User: Which surface of the target does this binder cover? The target is a GIY-YIG nuclease family protein from Gammaproteobacteria, and the design is a 70-residue minibinder.

Target: MKRSAQPDARPGTYALLLRIAVAEIAFVGRRHRLPLAPGWAVYVGSAFGPGGIAARLAHHRRPVVRPHWHIDYLRRYARLETVWLSHDPSRRECLWAAVLAQDSGGRAPSFRFGASDCRCPAHMYQFGVRPTLAAFAAALESRAPDHATVLEFDLEPG

Starting binder: QTLDDLIDEAIYRYLLENGYGDALAALEEGESEEELMADIVEEDTEEQQHRLDDYVDEYLLEKAREARAQ

Backbone model:
């Protein structure tokens, strides 16, 4: 895979696919303990400000020195390997979370990880086997036929 | 000045500009951004979370532009 080029600055929705190598308890902020099992975590976010997805992904790729968001804490325990993204003009975070939870069989955390919407239970789910873009995109199309194309970028191992 | 320092600055500025000055103590205690906003708003935090996240992105972009202009 070519080294990831920075996606363009258009707004959109994205997912971070992180490899969990070992079982452990992650400390997320001051309040939460998150059991991790070997496999994958998928975190959903969106970026609709001026920097768009490109600015937000640049943050998610930096070494974590001082965490600010729940995902920053998780990144201390899991390696970011793949990004899914879409430039759909609507915020699709809760739709993507629902697909991950209901159609892809993700295991929810015990707290609202990254959630900014009371209707979404969480914006991160764990999997034993990595979910595929093909299955995810098919589920998205079934729920929202007008959804824009989802692209996949594999990041160079560090 | 590190990226983490700029993120801290953006959050402090957002809180002051939007009348959340009493939340600064919680930020200094090391709360994550999600818990900070949930404590401030108490209900439906979606819009406020997106506003803060977008504000931070804008602040960092502005600082990068200023650095290039010098």

Advisor: It covers a patch of loops and neighbouring helices rich in arginine and histidine. The target's H68, W69 and H70 offer rings to pack against, while its R30, R31, R56, R62, R66 and R91 present positive charge to a very acidic binder. All structures and outcomes here are computed predictions, not measurements. Each mutant is compared with the parent, the best design so far.

User: If we swap in L3->I, does the binder hold onto the target any differently?

Advisor: Yes, it is predicted to lose much of its hold. Binder L3, in helix 1, rests against target R62, whereas the mutant has no reliable placement. Isoleucine branches closer to the backbone, but the contacts don't explain why so small a change costs so much here.

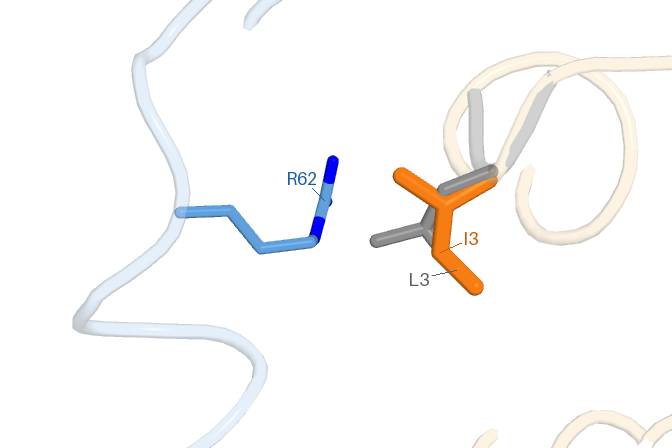
L3->I beside target R62, with the old side chain gray, the new one orange and target residues blue. Here and below, any dashes link polar atoms that lie close in one sampled model; some don't hold up in repeat predictions, and the text doesn't count them.

User: True or false: D54->T makes it a weaker binder.

Advisor: True, it becomes far weaker in the prediction. Binder D54, in helix 4, forms salt bridges with target R56 and R91 and a hydrogen bond to the backbone of G49. Neutral threonine cannot form those bridges, which may be why no convincing complex emerges.

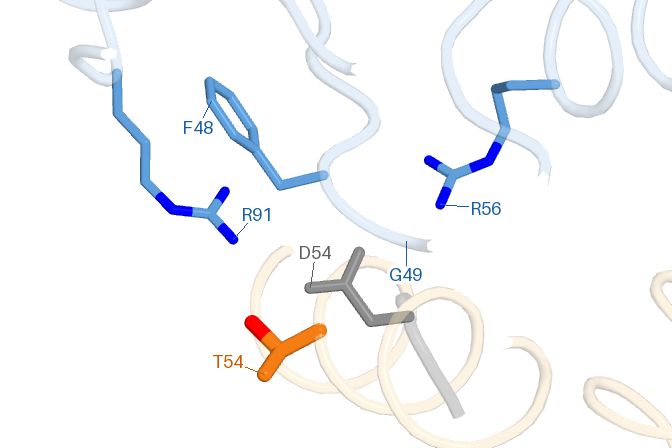
D54->T with target F48, G49, R56 and R91.

User: Summarise the binding consequence of E58->L.

Advisor: Sharply reduced predicted binding. Binder E58, in helix 4, lies against target P50. Leucine would seem a reasonable partner for a proline ring, yet the mutant's position on the target is uncertain, leaving the loss unexplained.

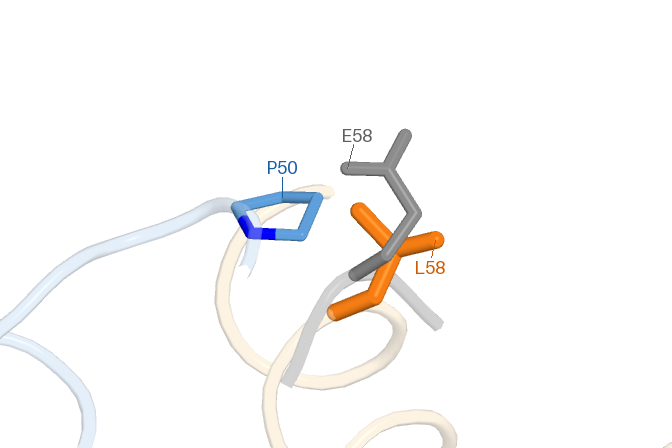
E58->L beside target P50.

User: What's the effect of E29->Q on binding?

Advisor: Negative, as modelled. Binder E29, in helix 2, hydrogen-bonds to target R30 through its backbone, and the mutant has no dependable pose. Glutamine has the same backbone, so the cost may come from removing negative charge near a positive surface.

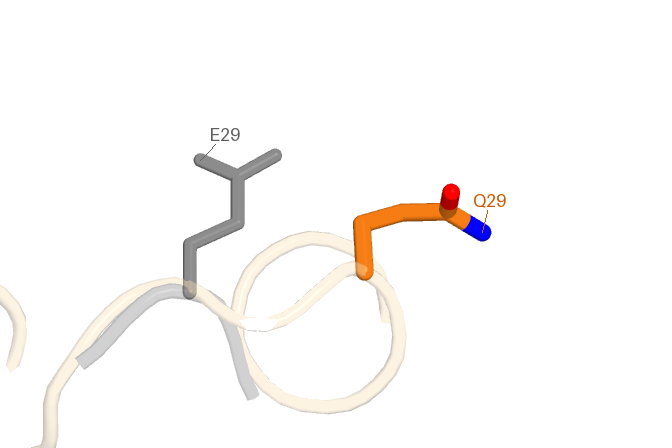
E29->Q, with the mutant laid onto the parent's pose and no target residue close enough to draw.

User: Is H50->D better, worse or the same as the parent for binding?

Advisor: Far worse, by prediction. Binder H50, in helix 4, leans on target R91 and hydrogen-bonds to both R91 and E93. The mutant cannot be placed with confidence. Aspartate is shorter and probably repels target E93, whereas histidine can partner both a basic and an acidic neighbour.

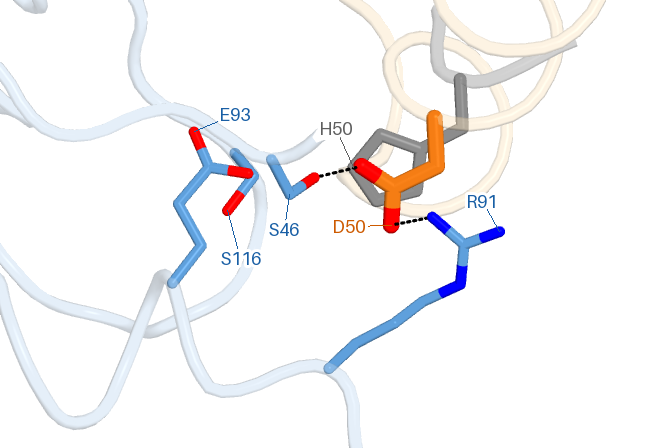
H50->D with target S46, R91, E93 and S116.

User: Does swapping in L3->Q change the binder's hold?

Advisor: Yes, its computed hold drops steeply, so the starting design remains the parent. No trustworthy pose replaces the one with leucine against target R62. Polar glutamine may be a poor match for the hydrocarbon stretch of that arginine, though the isoleucine result suggests that being nonpolar is not enough in this parent.

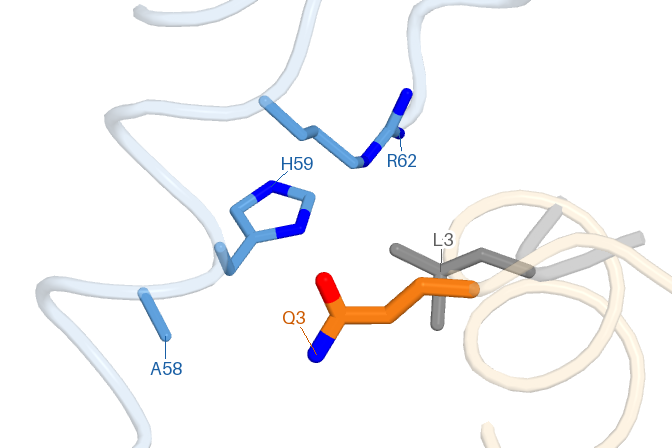
L3->Q laid onto the parent's pose, with target A58, H59 and R62.

User: True or false: L3->I + D53->M + E58->L weakens binding.

Advisor: False, predicted binding strengthens, and this mutant becomes the parent. In helix 4, binder D53 gives up a hydrogen bond to target W69, and methionine lies against both W69 and R56. Binder I3 and L58 still meet target R62 and P50, respectively. The pose shifts, bringing binder I7 onto target R62 and binder M37 onto target H68, while binder E31, S32 and E33 lose polar links.

A flexible, nonpolar methionine plausibly suits the tryptophan ring and arginine stem. The other two mutations each hurt alone, but D53->M is never tried alone, so the gain belongs to the combination.

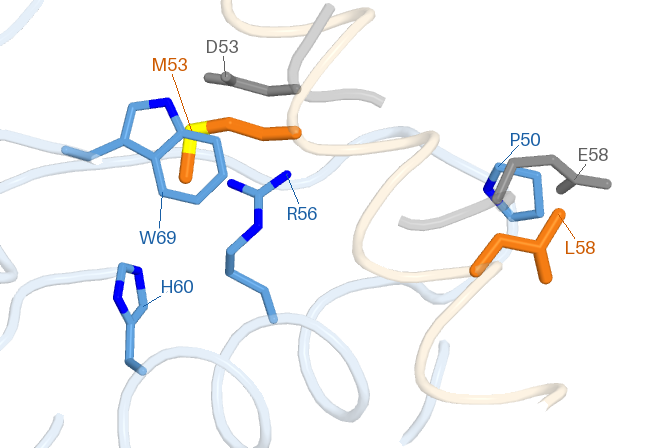
D53->M and E58->L with target P50, R56, H60 and W69.

User: Sum up what A38->G + T45->S + H50->D does to binding.

Advisor: Reduced binding is predicted. Binder A38, in helix 3, loses its contact with target R30 on becoming glycine, and loop position 45 only grazes the target either way. Binder D50 lacks histidine's hydrogen bonds and sits near the like charge of target E93. That fits the earlier H50->D result, though glycine may also loosen the helix.

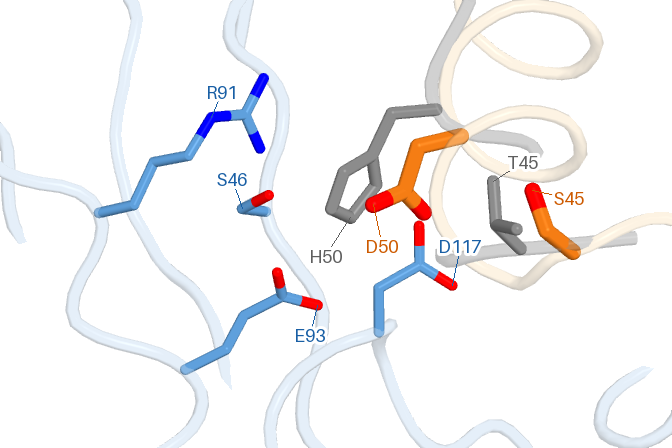
H50->D and T45->S with target S46, R91, E93 and D117.

User: What is the effect of E46->Y?

Advisor: Neutral, in the prediction, so the parent stays. Binder E46, in helix 4, hydrogen-bonds with target D117 but sits near the negative charges of D117 and E93. Tyrosine keeps only a contact with target S116. Relief from repulsion may offset the lost bonds, and other contacts come and go as well.

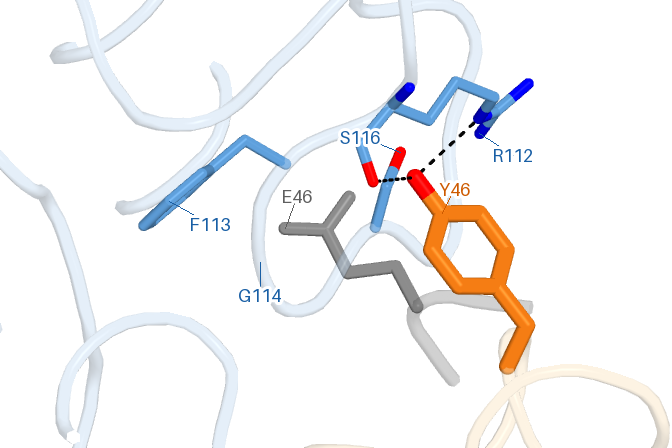
E46->Y, with the parent laid onto the new pose, beside target R112, F113, G114 and S116.

User: Is M37->Q better, worse or the same as the parent?

Advisor: Far worse for modelled binding. Binder M37, in helix 3, nestles against target H68 and W69, and the mutant finds no settled placement. This particular parent may depend on methionine's nonpolar contact with those rings.

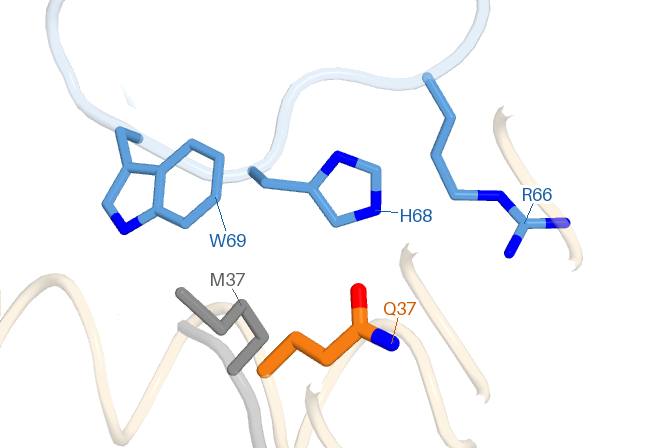
M37->Q with target R66, H68 and W69.

User: With I3->R + I11->V + E46->K swapped in, does the binder hold on differently?

Advisor: Yes, it is expected to hold far less well. In the parent, binder I3 meets target R62, binder I11 brushes target H68, and binder E46 lies along target A115 to D117. The mutant has no credible pose. Arginine at position 3 could repel target R62, but the three effects cannot be separated.

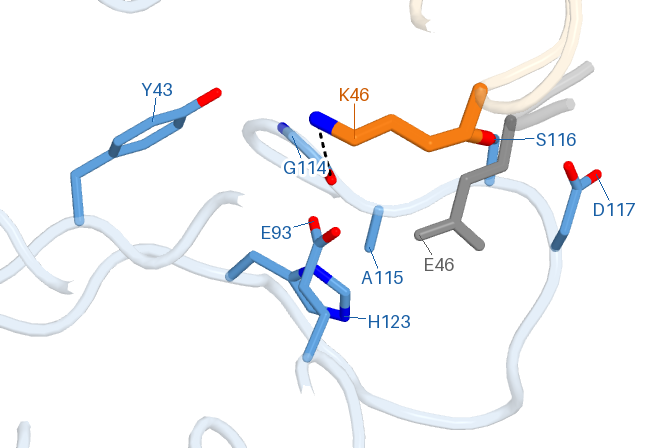
E46->K with target residues including E93, S116, D117 and H123.

User: True or false: D4->W + D8->E + L60->H makes a weaker binder.

Advisor: True, a much weaker one is predicted. In helix 1, binder D4 bridges to target R62 and hydrogen-bonds to the backbone of V65 and R66, while binder D8 bridges to target R66. Both also bond to target H68, and binder L60 touches target H59. The mutant's placement is unresolved. Bulky tryptophan probably disrupts this polar network, though the other mutations may contribute.

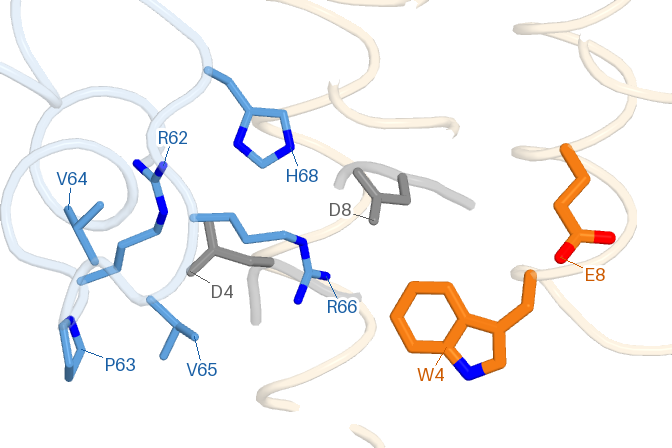
D4->W and D8->E laid onto the parent's pose, with target R62, V65, R66 and H68.

User: Summarise the consequence of V41->N for binding.

Advisor: Enhanced predicted binding, making this the new parent. Like valine, binder N41 in helix 3 sits against target W69 and H70, but it adds a hydrogen bond to the backbone of H68. The small amide seems to supply a polar anchor without sacrificing packing. Elsewhere, binder E35 gains a salt bridge to target R30, while binder A38 loses touch with that arginine.

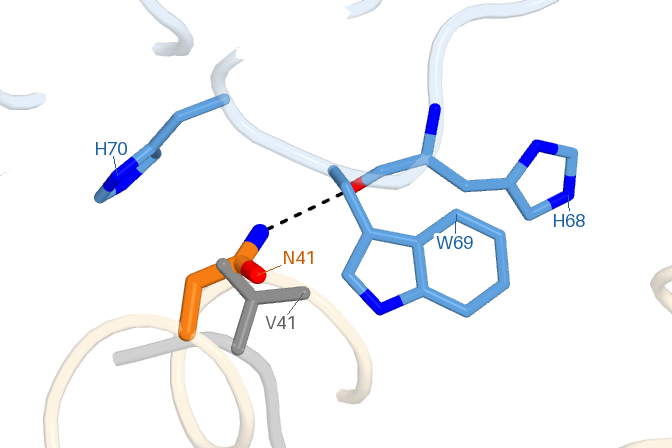
V41->N with target H68, W69 and H70.

User: What's the effect of N41->V + E46->H + D57->E?

Advisor: Negative, and strongly so in the prediction. Binder position 41 loses its bond to the target H68 backbone. In helix 4, binder E57 keeps aspartate's salt bridge to target R56 but not its hydrogen bond to H59. Binder H46 makes new contacts, including target H123, yet the pose shifts and binder D4 loses its bridge to target R62. Local gains apparently fail to repay the lost anchors.

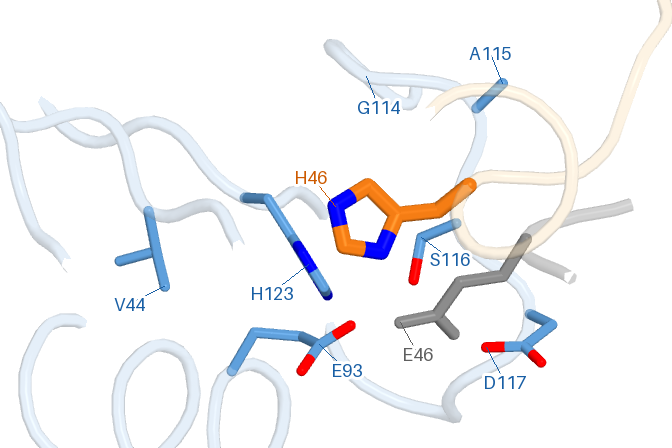
E46->H with target residues including E93, G114, A115, S116 and H123.

User: Is N41->D better, worse or the same for binding?

Advisor: Far worse, as computed. Binder D41 still lies against target W69 and H70, but hydrogen-bonds to H70 instead of the H68 backbone. Aspartate resembles asparagine in shape, yet its charged side chain cannot donate a hydrogen bond and may be costly to tuck against these rings.

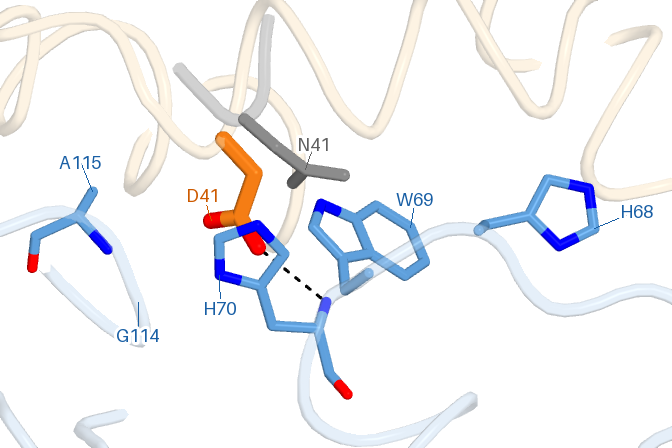
N41->D with target H68, W69, H70, G114 and A115.

User: If we swap in D44->F, is the hold any different?

Advisor: Yes, it is predicted to hold on better, and this mutant becomes the parent. Binder D44, in the loop before helix 4, hydrogen-bonds through its backbone to target S116, which phenylalanine only skims. The contacts don't explain the gain. Removing a negative charge near the target loop carrying D117 is one possibility.

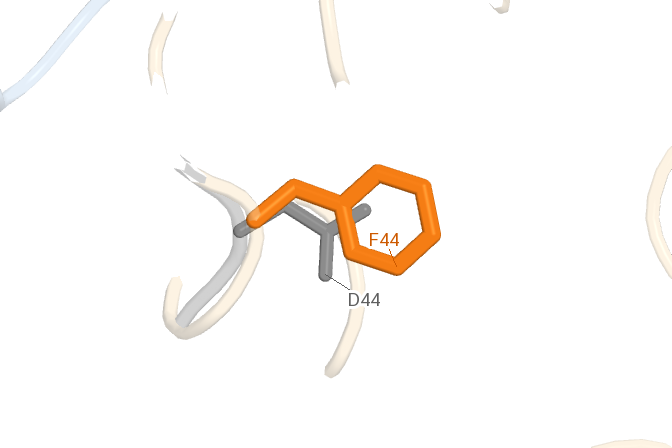
D44->F, with no target residue close enough to draw.

User: True or false: D5->W + M53->Q + D54->Y weakens binding.

Advisor: True, modelled binding becomes far weaker. Binder D5 and D54 form salt bridges with target R66 and R56, respectively, and binder M53 fits against target R56, H59 and W69. The mutant yields no clear bound arrangement. It replaces two acids with bulky rings and makes position 53 polar, and any of these changes could matter.

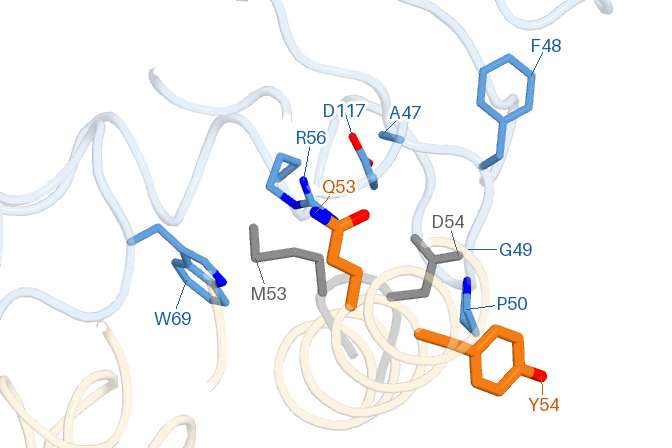
D54->Y and M53->Q with target residues including G49, P50, R56 and W69.

User: Summarise the binding consequence of M37->Q in the current parent.

Advisor: Essentially unaltered predicted binding, so the parent keeps methionine. Binder Q37 preserves the contacts with target H68 and W69 and adds a hydrogen bond to the H68 backbone. The same mutation is very damaging in the parent lacking V41->N and D44->F, so those changes may steady the interface enough to tolerate it.

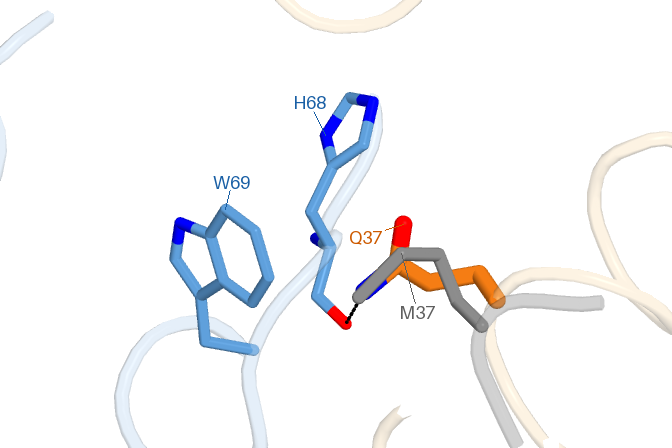
M37->Q with target H68 and W69.

User: Which design is best overall?

Advisor: The one carrying L3->I + V41->N + D44->F + D53->M + E58->L. It is predicted to bind far better than the start, with a confidently modelled interface.

Its sequence is: QTIDDLIDEAIYRYLLENGYGDALAALEEGESEEELMADINEEFTEEQQHRLMDYVDLYLLEKAREARAQ

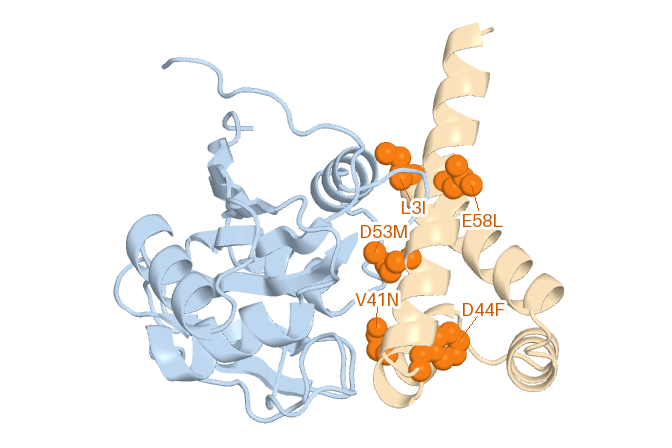
The whole final complex, with the target pale blue, the binder pale orange and side chains that differ from the start as orange spheres.

User: What does this target want from a binder?

Advisor: The predictions favor acidic side chains facing its arginines. Binder D4, D5 and D8 serve target R62 and R66, binder D54 and D57 serve target R56, and binder E34, E35 and D39 serve target R30 and R31. Around target W69, they favor nonpolar packing from binder I7, M37, L52, M53 and V56, with a neutral amide at binder position 41 reaching the target H68 backbone. Histidine suits binder position 50, which meets both target R91 and E93, and phenylalanine is preferred to aspartate at binder position 44 for unclear reasons.

They disfavor aspartate at binder positions 41 and 50, polar residues at 3, and loss of the acid at 54. Bulky rings in place of the helix 1 acids also look risky, although they appear only alongside other mutations. Context matters too: binder I3 and L58 are each harmful alone but acceptable together with M53, and Q37 is tolerated only in the later parent.